# Nanobody design against a PTS transporter IIB subunit

The target is subunit IIB of a bacterial PTS glucose/sucrose transporter, and the sequence used here may be a single domain of the full protein. The site of interest is a mostly helical patch near its N-terminus, together with the nearby end of its C-terminal helix.

Target sequence: MEENAPYVLEALGGAENIVSVDACITRLRVEVKDTSKVQKTRFKELGAVGVMEVGKGIQVIYGAKADAYKQQINKILGR

Starting nanobody (VHH), 113 residues: QVQLQESGGGLVQPGGSLRLSCAASGTDSSIYSMGWYRQAPGKERELVASIFLTGRIEYAESVEGRFTISRDNVKNTLYLQMNSLKPEDTAMYYCRDDLRGSWGQGTQVTVSS

Folding the sequences together gives this model.
Amino acid sequence: MEENAPYVLEALGGAENIVSVDACITRLRVEVKDTSKVQKTRFKELGAVGVMEVGKGIQVIYGAKADAYKQQINKILGR
Amino acid sequence: QVQLQESGGGLVQPGGSLRLSCAASGTDSSIYSMGWYRQAPGKERELVASIFLTGRIEYAESVEGRFTISRDNVKNTLYLQMNSLKPEDTAMYYCRDDLRGSWGQGTQVTVSS
């Protein structure tokens, strides 16, 4: 279990800000409603290598842990 | 899923104190980022105090120095200590799980002589 998953969800603006959560090989890919609610500077202290914003998409680079974060965030969201 | 229940509201004189509680229950009763909100008749619901997962706390200017938010992660309970109450603090007070977007039912606080 990735213990930072609730903190990552908080930094993304919480459940009301989340449209979708997906993962590539190394990246957690999140579409959000309002990018201004995303605390982009927090992801490094939460173990991310980096973060990128493209439109409403937020990509958080977690390497091999990306899929685990996807699963745990979706569990917290009940999805 | 979390369910939130507020308690501790009531009628109090100006200058008095009340302590609100918000108990979390349900299949996932963990508390995360939490907030207290209030809504007076005819007004929009407003933030009163927030406590984030990091432990950071924010207060509305109108209550800073008078209200204290806290939480007990063993009991999964959020608190609001309200001191030096004023008539303008009269409102329905709501607990919210800001991470998951869940609301409590509210507890009425009335400050009147």
């Amino acid at each position: 279990m990735e213990e930072n998953a609730p903190y990552v969800l908080e930094a993304l603006g919480g459940a009301e800000n989340i449209v979708s959560v997906d993962a590539c090989i190394t990246r957690l890919r999140v579409e959000v409603k309002d990018t201004s609610k995303v605390q982009k500077t927090r992801f490094k202290e939460l173990g991310a290598v980096g973060v990128m914003e493209v439109g409403k998409g937020i990509q958080v680079i977690y390497g091999a842990k990306a899929d685990a974060y996807k699963q745990q965030i979706n569990k917290i969201l009940g999805r | 899923q979390v369910q939130l229940q507020e308690s501790g509201g009531g009628l109090v004189q100006p200058g008095g104190s009340l302590r609100l509680s918000c108990a979390a229950s349900g299949t996932d009763s963990s508390i995360y980022s939490m907030g207290w909100y209030r809504q007076a008749p005819g007004k929009e619901r407003e933030l009163v105090a927030s406590i984030f997962l990091t432990g950071r706390i924010e207060y509305a200017e109108s209550v800073e120095g008078r209200f204290t938010i806290s939480r007990d992660n063993v009991k999964n309970t959020l608190y609001l200590q309200m001191n030096s109450l004023k008539p303008e603090d009269t409102a329905m007070y709501y607990c919210r799980d800001d991470l998951r977007g869940s609301w409590g039912q509210g507890t009425q606080v009335t400050v009147s002589s």

On the target, P6, Y7, L9, A15, I76 and L77 offer largely nonpolar surface. G13 and G14 lie in a short loop, where the absence of side chains leaves the backbone approachable, while E10, E16 and R42 supply charge.

All structures and binding effects described here are predictions, and none has been measured. Each step makes one or more swaps in the best design so far, called the reference, and is compared with it.

## CDR3 position 98 and the other two loops

Step 1 swaps D to L at position 98, in CDR3. With this swap, the binder is predicted to bind the target much as before. The starting design has no reliable placement on the target, and neither does the variant, so there are no contacts to compare. Replacing this acid with a hydrophobic side chain is not enough to define a binding mode, and the starting design remains the reference.

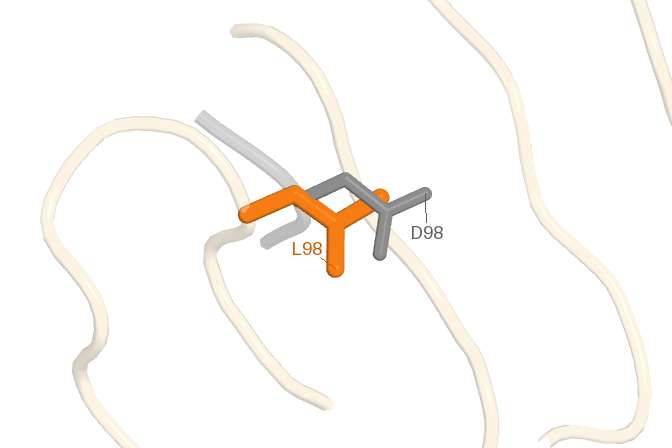
D to L at binder position 98, with the old side chain in gray and the new one in orange; target residues, blue in close-ups, are too distant to be drawn here. Each close-up shows one of several predicted models, with close polar atoms joined by dashes; the text follows the consensus of the predictions, so the two can differ.

Step 2 combines S to W at position 33 in CDR1, L to I at position 53 in CDR2, and D to L at position 98. By the model's reckoning, this variant is a stronger binder than the reference. A definite pose now appears. The binder's W33 lies against target E10, G13 and G14. Its I53 rests on target P6, Y7 and E10 and makes a backbone hydrogen bond to E10, while its L98 only grazes target G14 and A15.

A flat indole plausibly suits the exposed glycine backbone, and a branched aliphatic side chain suits the proline and tyrosine rings. L98 makes no clear difference alone in step 1, but the shares of the swaps in this combination cannot be separated. All three are carried forward.

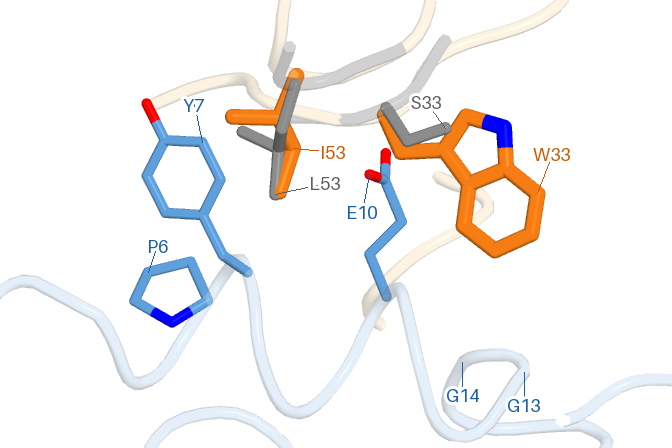
L to I at binder position 53 and S to W at position 33, with target P6, Y7, E10, G13 and G14.

## CDR1 and CDR2 near target P6 and Y7

Step 3 swaps Y to W at position 32, in CDR1. Under this swap, predicted affinity for the target holds steady. The tyrosine touches target P6, and the larger tryptophan keeps that contact while also reaching target I76. The added reach brings no clear benefit in this background, so the reference keeps Y32.

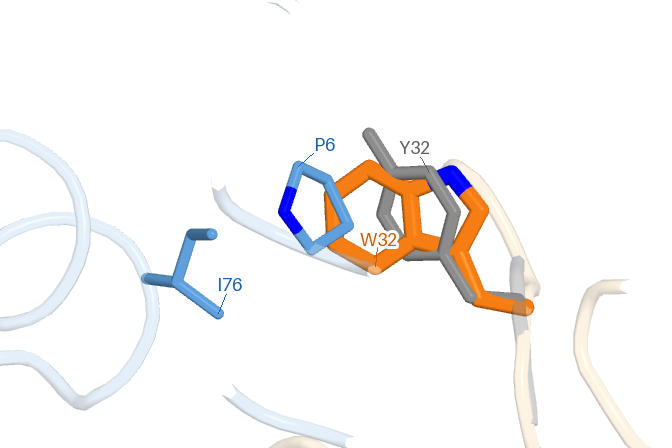
Y to W at binder position 32, with target P6 and I76.

Step 4 swaps T to D at position 54, in CDR2. With aspartate here, the model suggests that the binder may well bind the target more avidly. The threonine only brushes target Y7 and R42, and the aspartate has no persistent target contact, so direct contacts do not explain the gain. A longer-range attraction between the new negative charge and target R42 is one possibility. D54 joins the reference.

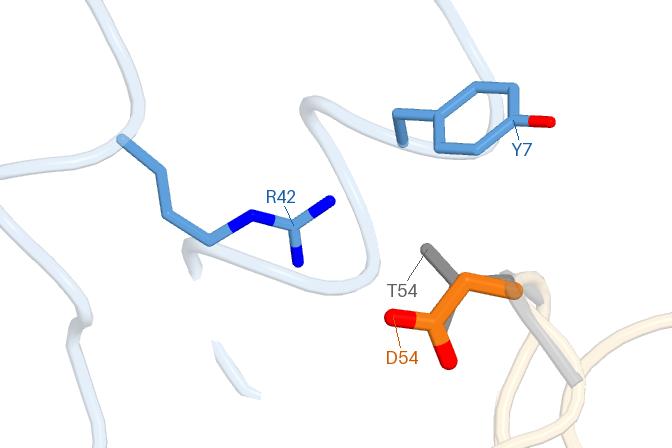
T to D at binder position 54, with target Y7 and R42.

## CDR3 and CDR1 between the target's helices

Step 5 swaps L to F at position 99, in CDR3. The model rates this variant a far weaker binder than the reference. The binder's L99 nestles among target P6, L9, E10 and I76, and its backbone forms a hydrogen bond with the backbone of target A15. With phenylalanine, the binder can no longer be placed with confidence. Both side chains are hydrophobic, so the likely problem is shape: a rigid ring may not fit where a branched chain does. L99 stays.

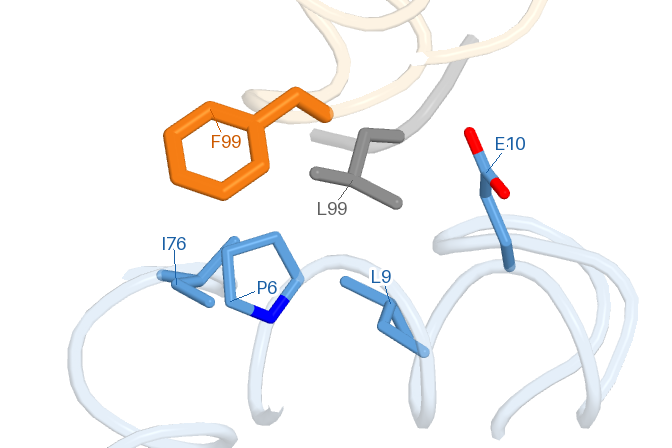
L to F at binder position 99, with target P6, L9, E10 and I76.

Step 6 combines Y to F at position 32, W to S at position 33 and L to K at position 98. Under these swaps, computed affinity falls sharply. The binder's F32 lacks the contact that Y32 makes with target P6. Its S33 still touches target E10 and adds a hydrogen bond to it, but does not cover target G13 as the tryptophan does. At position 98, a light touch on target G14 and A15 gives way to a backbone-to-backbone hydrogen bond with A15. Elsewhere, binder R96 comes into contact with target E16.

The new polar contacts apparently cannot make up for the lost aromatic packing, although no single swap can be blamed. None is kept.

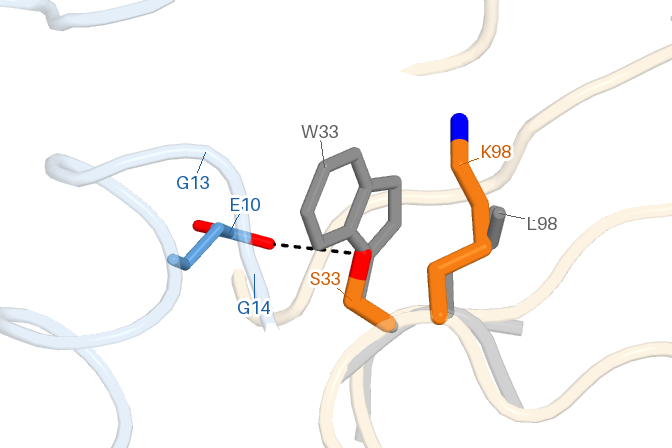
W to S at binder position 33 and L to K at position 98, with target E10, G13 and G14.

Step 7 repeats Y to W at position 32, now in a reference that carries D54. With this swap, the binder is expected to hold the target more tightly. As in step 3, the tyrosine touches target P6, whereas the tryptophan spans P6 and I76. Bridging the two helices with a larger ring is a reasonable source of the gain, but the same contacts appear in step 3 without one. The backgrounds differ only at position 54, and the contacts do not show why that should matter. W32 is carried forward.

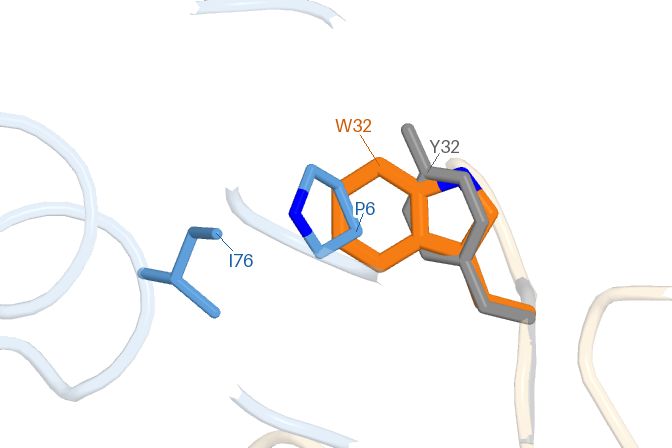
Y to W at binder position 32, with target P6 and I76.

Step 8 swaps L to Y at position 99. By the model's reckoning, the variant is a much weaker binder than the reference. The leucine's fit against target P6, L9, E10 and I76, with its backbone bond to A15, is replaced by an uncertain placement of the whole binder. Tyrosine brings the ring already tried in step 5, plus a hydroxyl that would be costly to bury without a partner. The two results suggest that this spot accommodates aromatic rings poorly. The reference keeps L99.

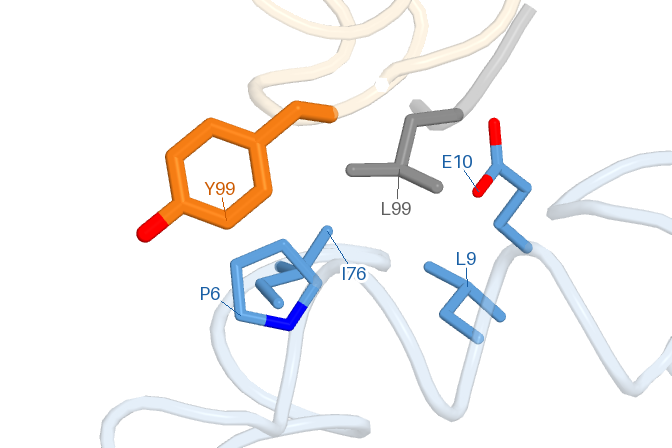
L to Y at binder position 99, with target P6, L9, E10 and I76.

Step 9 swaps W to V at position 32. Under this swap, modelled affinity drops steeply. The reference's W32 lies across target P6 and I76, while the valine variant has no dependable pose. Valine is hydrophobic but short, and probably cannot cover the surface that a large ring reaches. W32 stays.

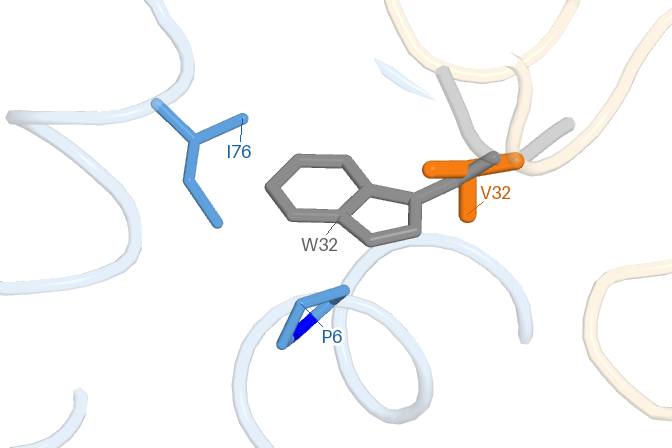
W to V at binder position 32, with target P6 and I76.

## CDR2 and CDR3 around target E10 and E16

Step 10 pairs F to L at position 52, in CDR2, with L to I at position 99. With both swaps, the binder is predicted to bind far less avidly. Its L52 touches target E10, as F52 does. Its I99 keeps target L9 and E10 and the backbone bond with A15, but loses P6 and I76. Isoleucine has the same atoms as leucine and branches closer to the backbone, which may leave its tip too narrow to fill the space. The contacts point toward position 99, though losing the ring at 52 may also matter. Neither swap is kept.

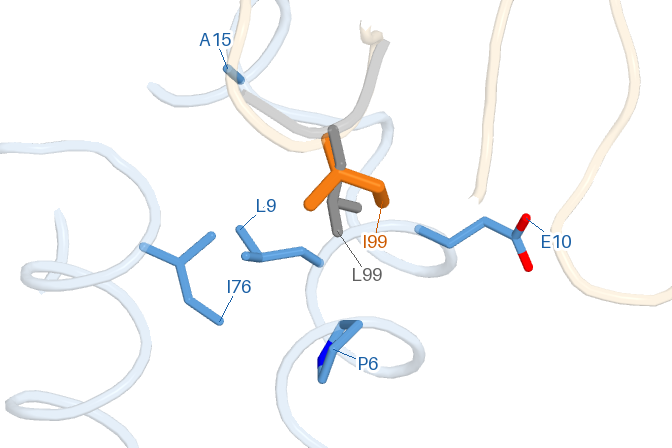
L to I at binder position 99, with target P6, L9, E10, A15 and I76.

Step 11 makes three swaps in CDR3: R to L at position 96, L to F at position 98 and L to K at position 99. The model rates this variant far weaker than the reference and finds no convincing pose for it. In the reference, R96 forms a salt bridge with target E16, L98 skims target G14 and A15, and L99 sits between the helices. Leucine at 96 cannot pair with a glutamate, phenylalanine adds bulk beside the target's loop, and lysine brings a charge to a largely nonpolar spot. Any of these could contribute, and the reference is unchanged.

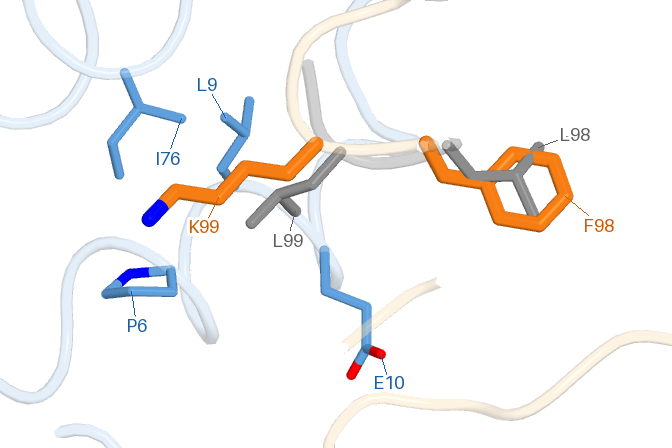
L to K at binder position 99 and L to F at position 98, with the variant laid onto the earlier design's pose beside target P6, L9, E10 and I76.

Step 12 pairs F to H at position 52 with I to F at position 53. Under these swaps, predicted affinity goes down by a wide margin. The binder's H52 stays against target E10 and gains a hydrogen bond to it. Its F53 still touches target P6, Y7 and E10, but the backbone hydrogen bond to E10 is gone, and binder W32 loses target I76. The bulkier residue at 53 may shift the loops out of position, although the two swaps are not tested separately. As in step 6, a new hydrogen bond to E10 does not offset the other changes. F52 and I53 stay.

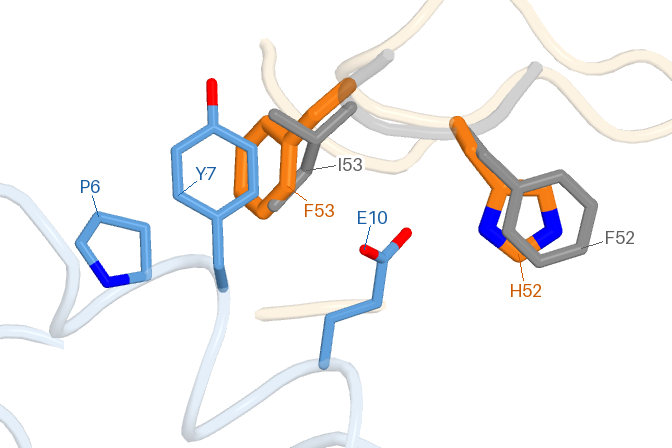
I to F at binder position 53 and F to H at position 52, with target P6, Y7 and E10.

## CDR1 positions 30 and 31

Step 13 pairs S to R at position 30 with I to L at position 31. With these swaps, the binder may well bind more avidly, according to the prediction. Neither position has a lasting target contact before or after, so the contacts leave this gain unexplained. The arginine might be drawn to the target's acidic N-terminal region, or the pair might influence how CDR1 presents W32 and W33. Both swaps are carried forward.

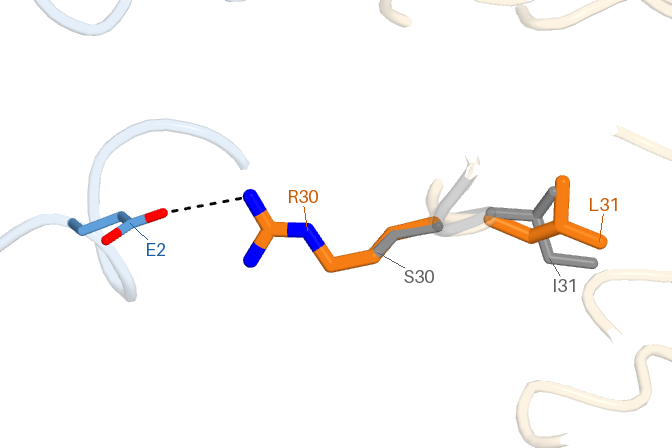
S to R at binder position 30 and I to L at position 31, with target E2.

## CDR3 positions 98 to 100 and the neighboring loops

Step 14 swaps L to G at position 99. By the model's reckoning, the glycine variant is a far weaker binder than the reference. The backbone hydrogen bond with target A15 survives, but the packing against target P6, L9, E10 and I76 disappears with the side chain. The backbone bond therefore seems insufficient by itself, and glycine may also loosen the loop. Together with steps 5 and 8, this suggests a space that needs filling by a side chain of a particular shape. L99 stays.

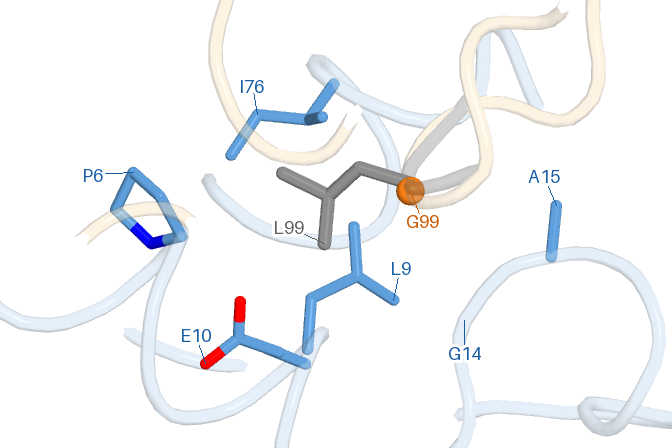
L to G at binder position 99, with target P6, L9, E10, G14, A15 and I76.

Step 15 swaps R to Y at position 100, in CDR3. Under this swap, computed affinity falls heavily. The reference's R100 leans on target I76, whereas the tyrosine variant cannot be reliably placed. Arginine's long, flexible chain may settle against I76 in a way that a rigid ring cannot. The loss of positive charge near an acidic site could also contribute. R100 is retained.

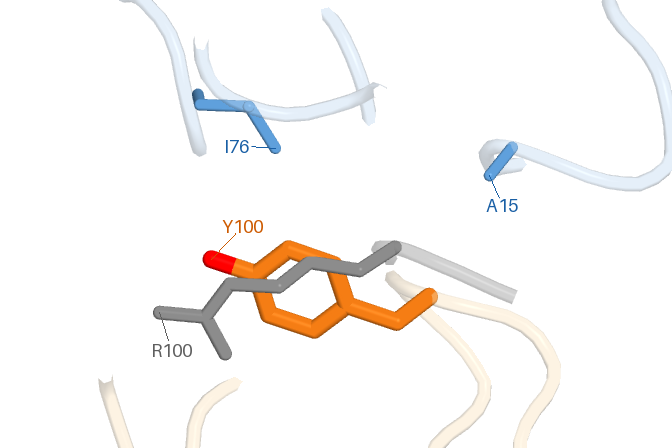
R to Y at binder position 100, with target A15 and I76.

Step 16 combines R to S at position 30, F to I at position 52 and L to F at position 98. With these swaps, the binder is expected to bind much less avidly, and its pose becomes uncertain. In the reference, R30 has no stable target contact, F52 rests on target E10, and L98 lightly touches target G14 and A15. The variant undoes part of step 13, removes a ring beside E10 and adds one beside the target's loop, and these effects cannot be told apart. None of the swaps is kept.

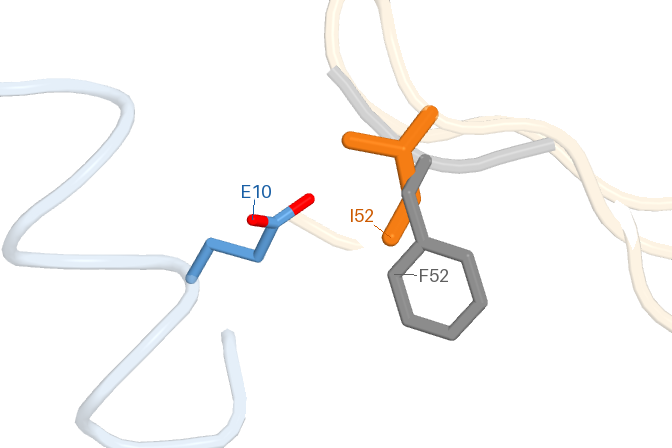
F to I at binder position 52, with the variant laid onto the earlier design's pose beside target E10.

## The whole interface

The best design is the reference set in step 13. It carries R30, L31, W32, W33, I53, D54 and L98 as changes from the start. It is predicted to bind far better than the starting design, and its interface is modelled with confidence.

Final sequence: QVQLQESGGGLVQPGGSLRLSCAASGTDSRLWWMGWYRQAPGKERELVASIFIDGRIEYAESVEGRFTISRDNVKNTLYLQMNSLKPEDTAMYYCRDLLRGSWGQGTQVTVSS

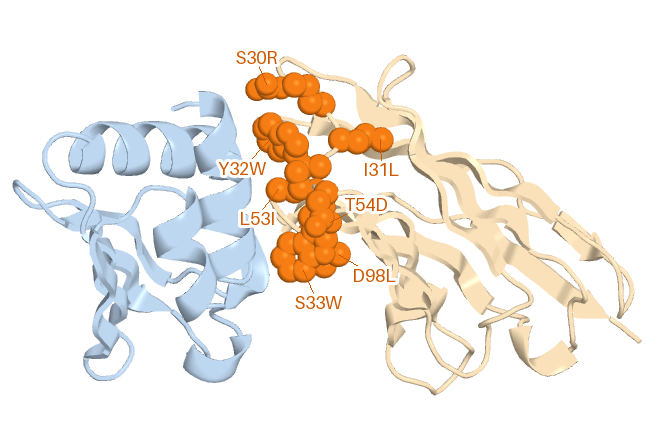
The whole final complex, with the target in pale blue, the binder in pale orange and the side chains that differ from the start as orange spheres.

The predictions favor a binder that packs closely around target P6, L9, E10 and I76. In CDR3, they favor leucine at 99 with its backbone bonded to target A15, and arginine at 100 against target I76. In CDR1, they favor tryptophan at 32 to span target P6 and I76, at least when D54 is present.

Other preferences rest on combined swaps and are less certain: a broad ring at 33 over target E10 and G13, phenylalanine at 52 against E10, isoleucine at 53 with its backbone bond to E10, and arginine at 96 paired with target E16. D54 and the R30 and L31 pair improve predicted binding without lasting contacts. Binder R56 lies near the like-charged target R42, a possible repulsion that remains untested.

The predictions argue against phenylalanine, tyrosine or glycine at 99, a short side chain such as valine at 32, and tyrosine at 100. They also disfavor combinations that gain a hydrogen bond to target E10 while giving up packing elsewhere on the site.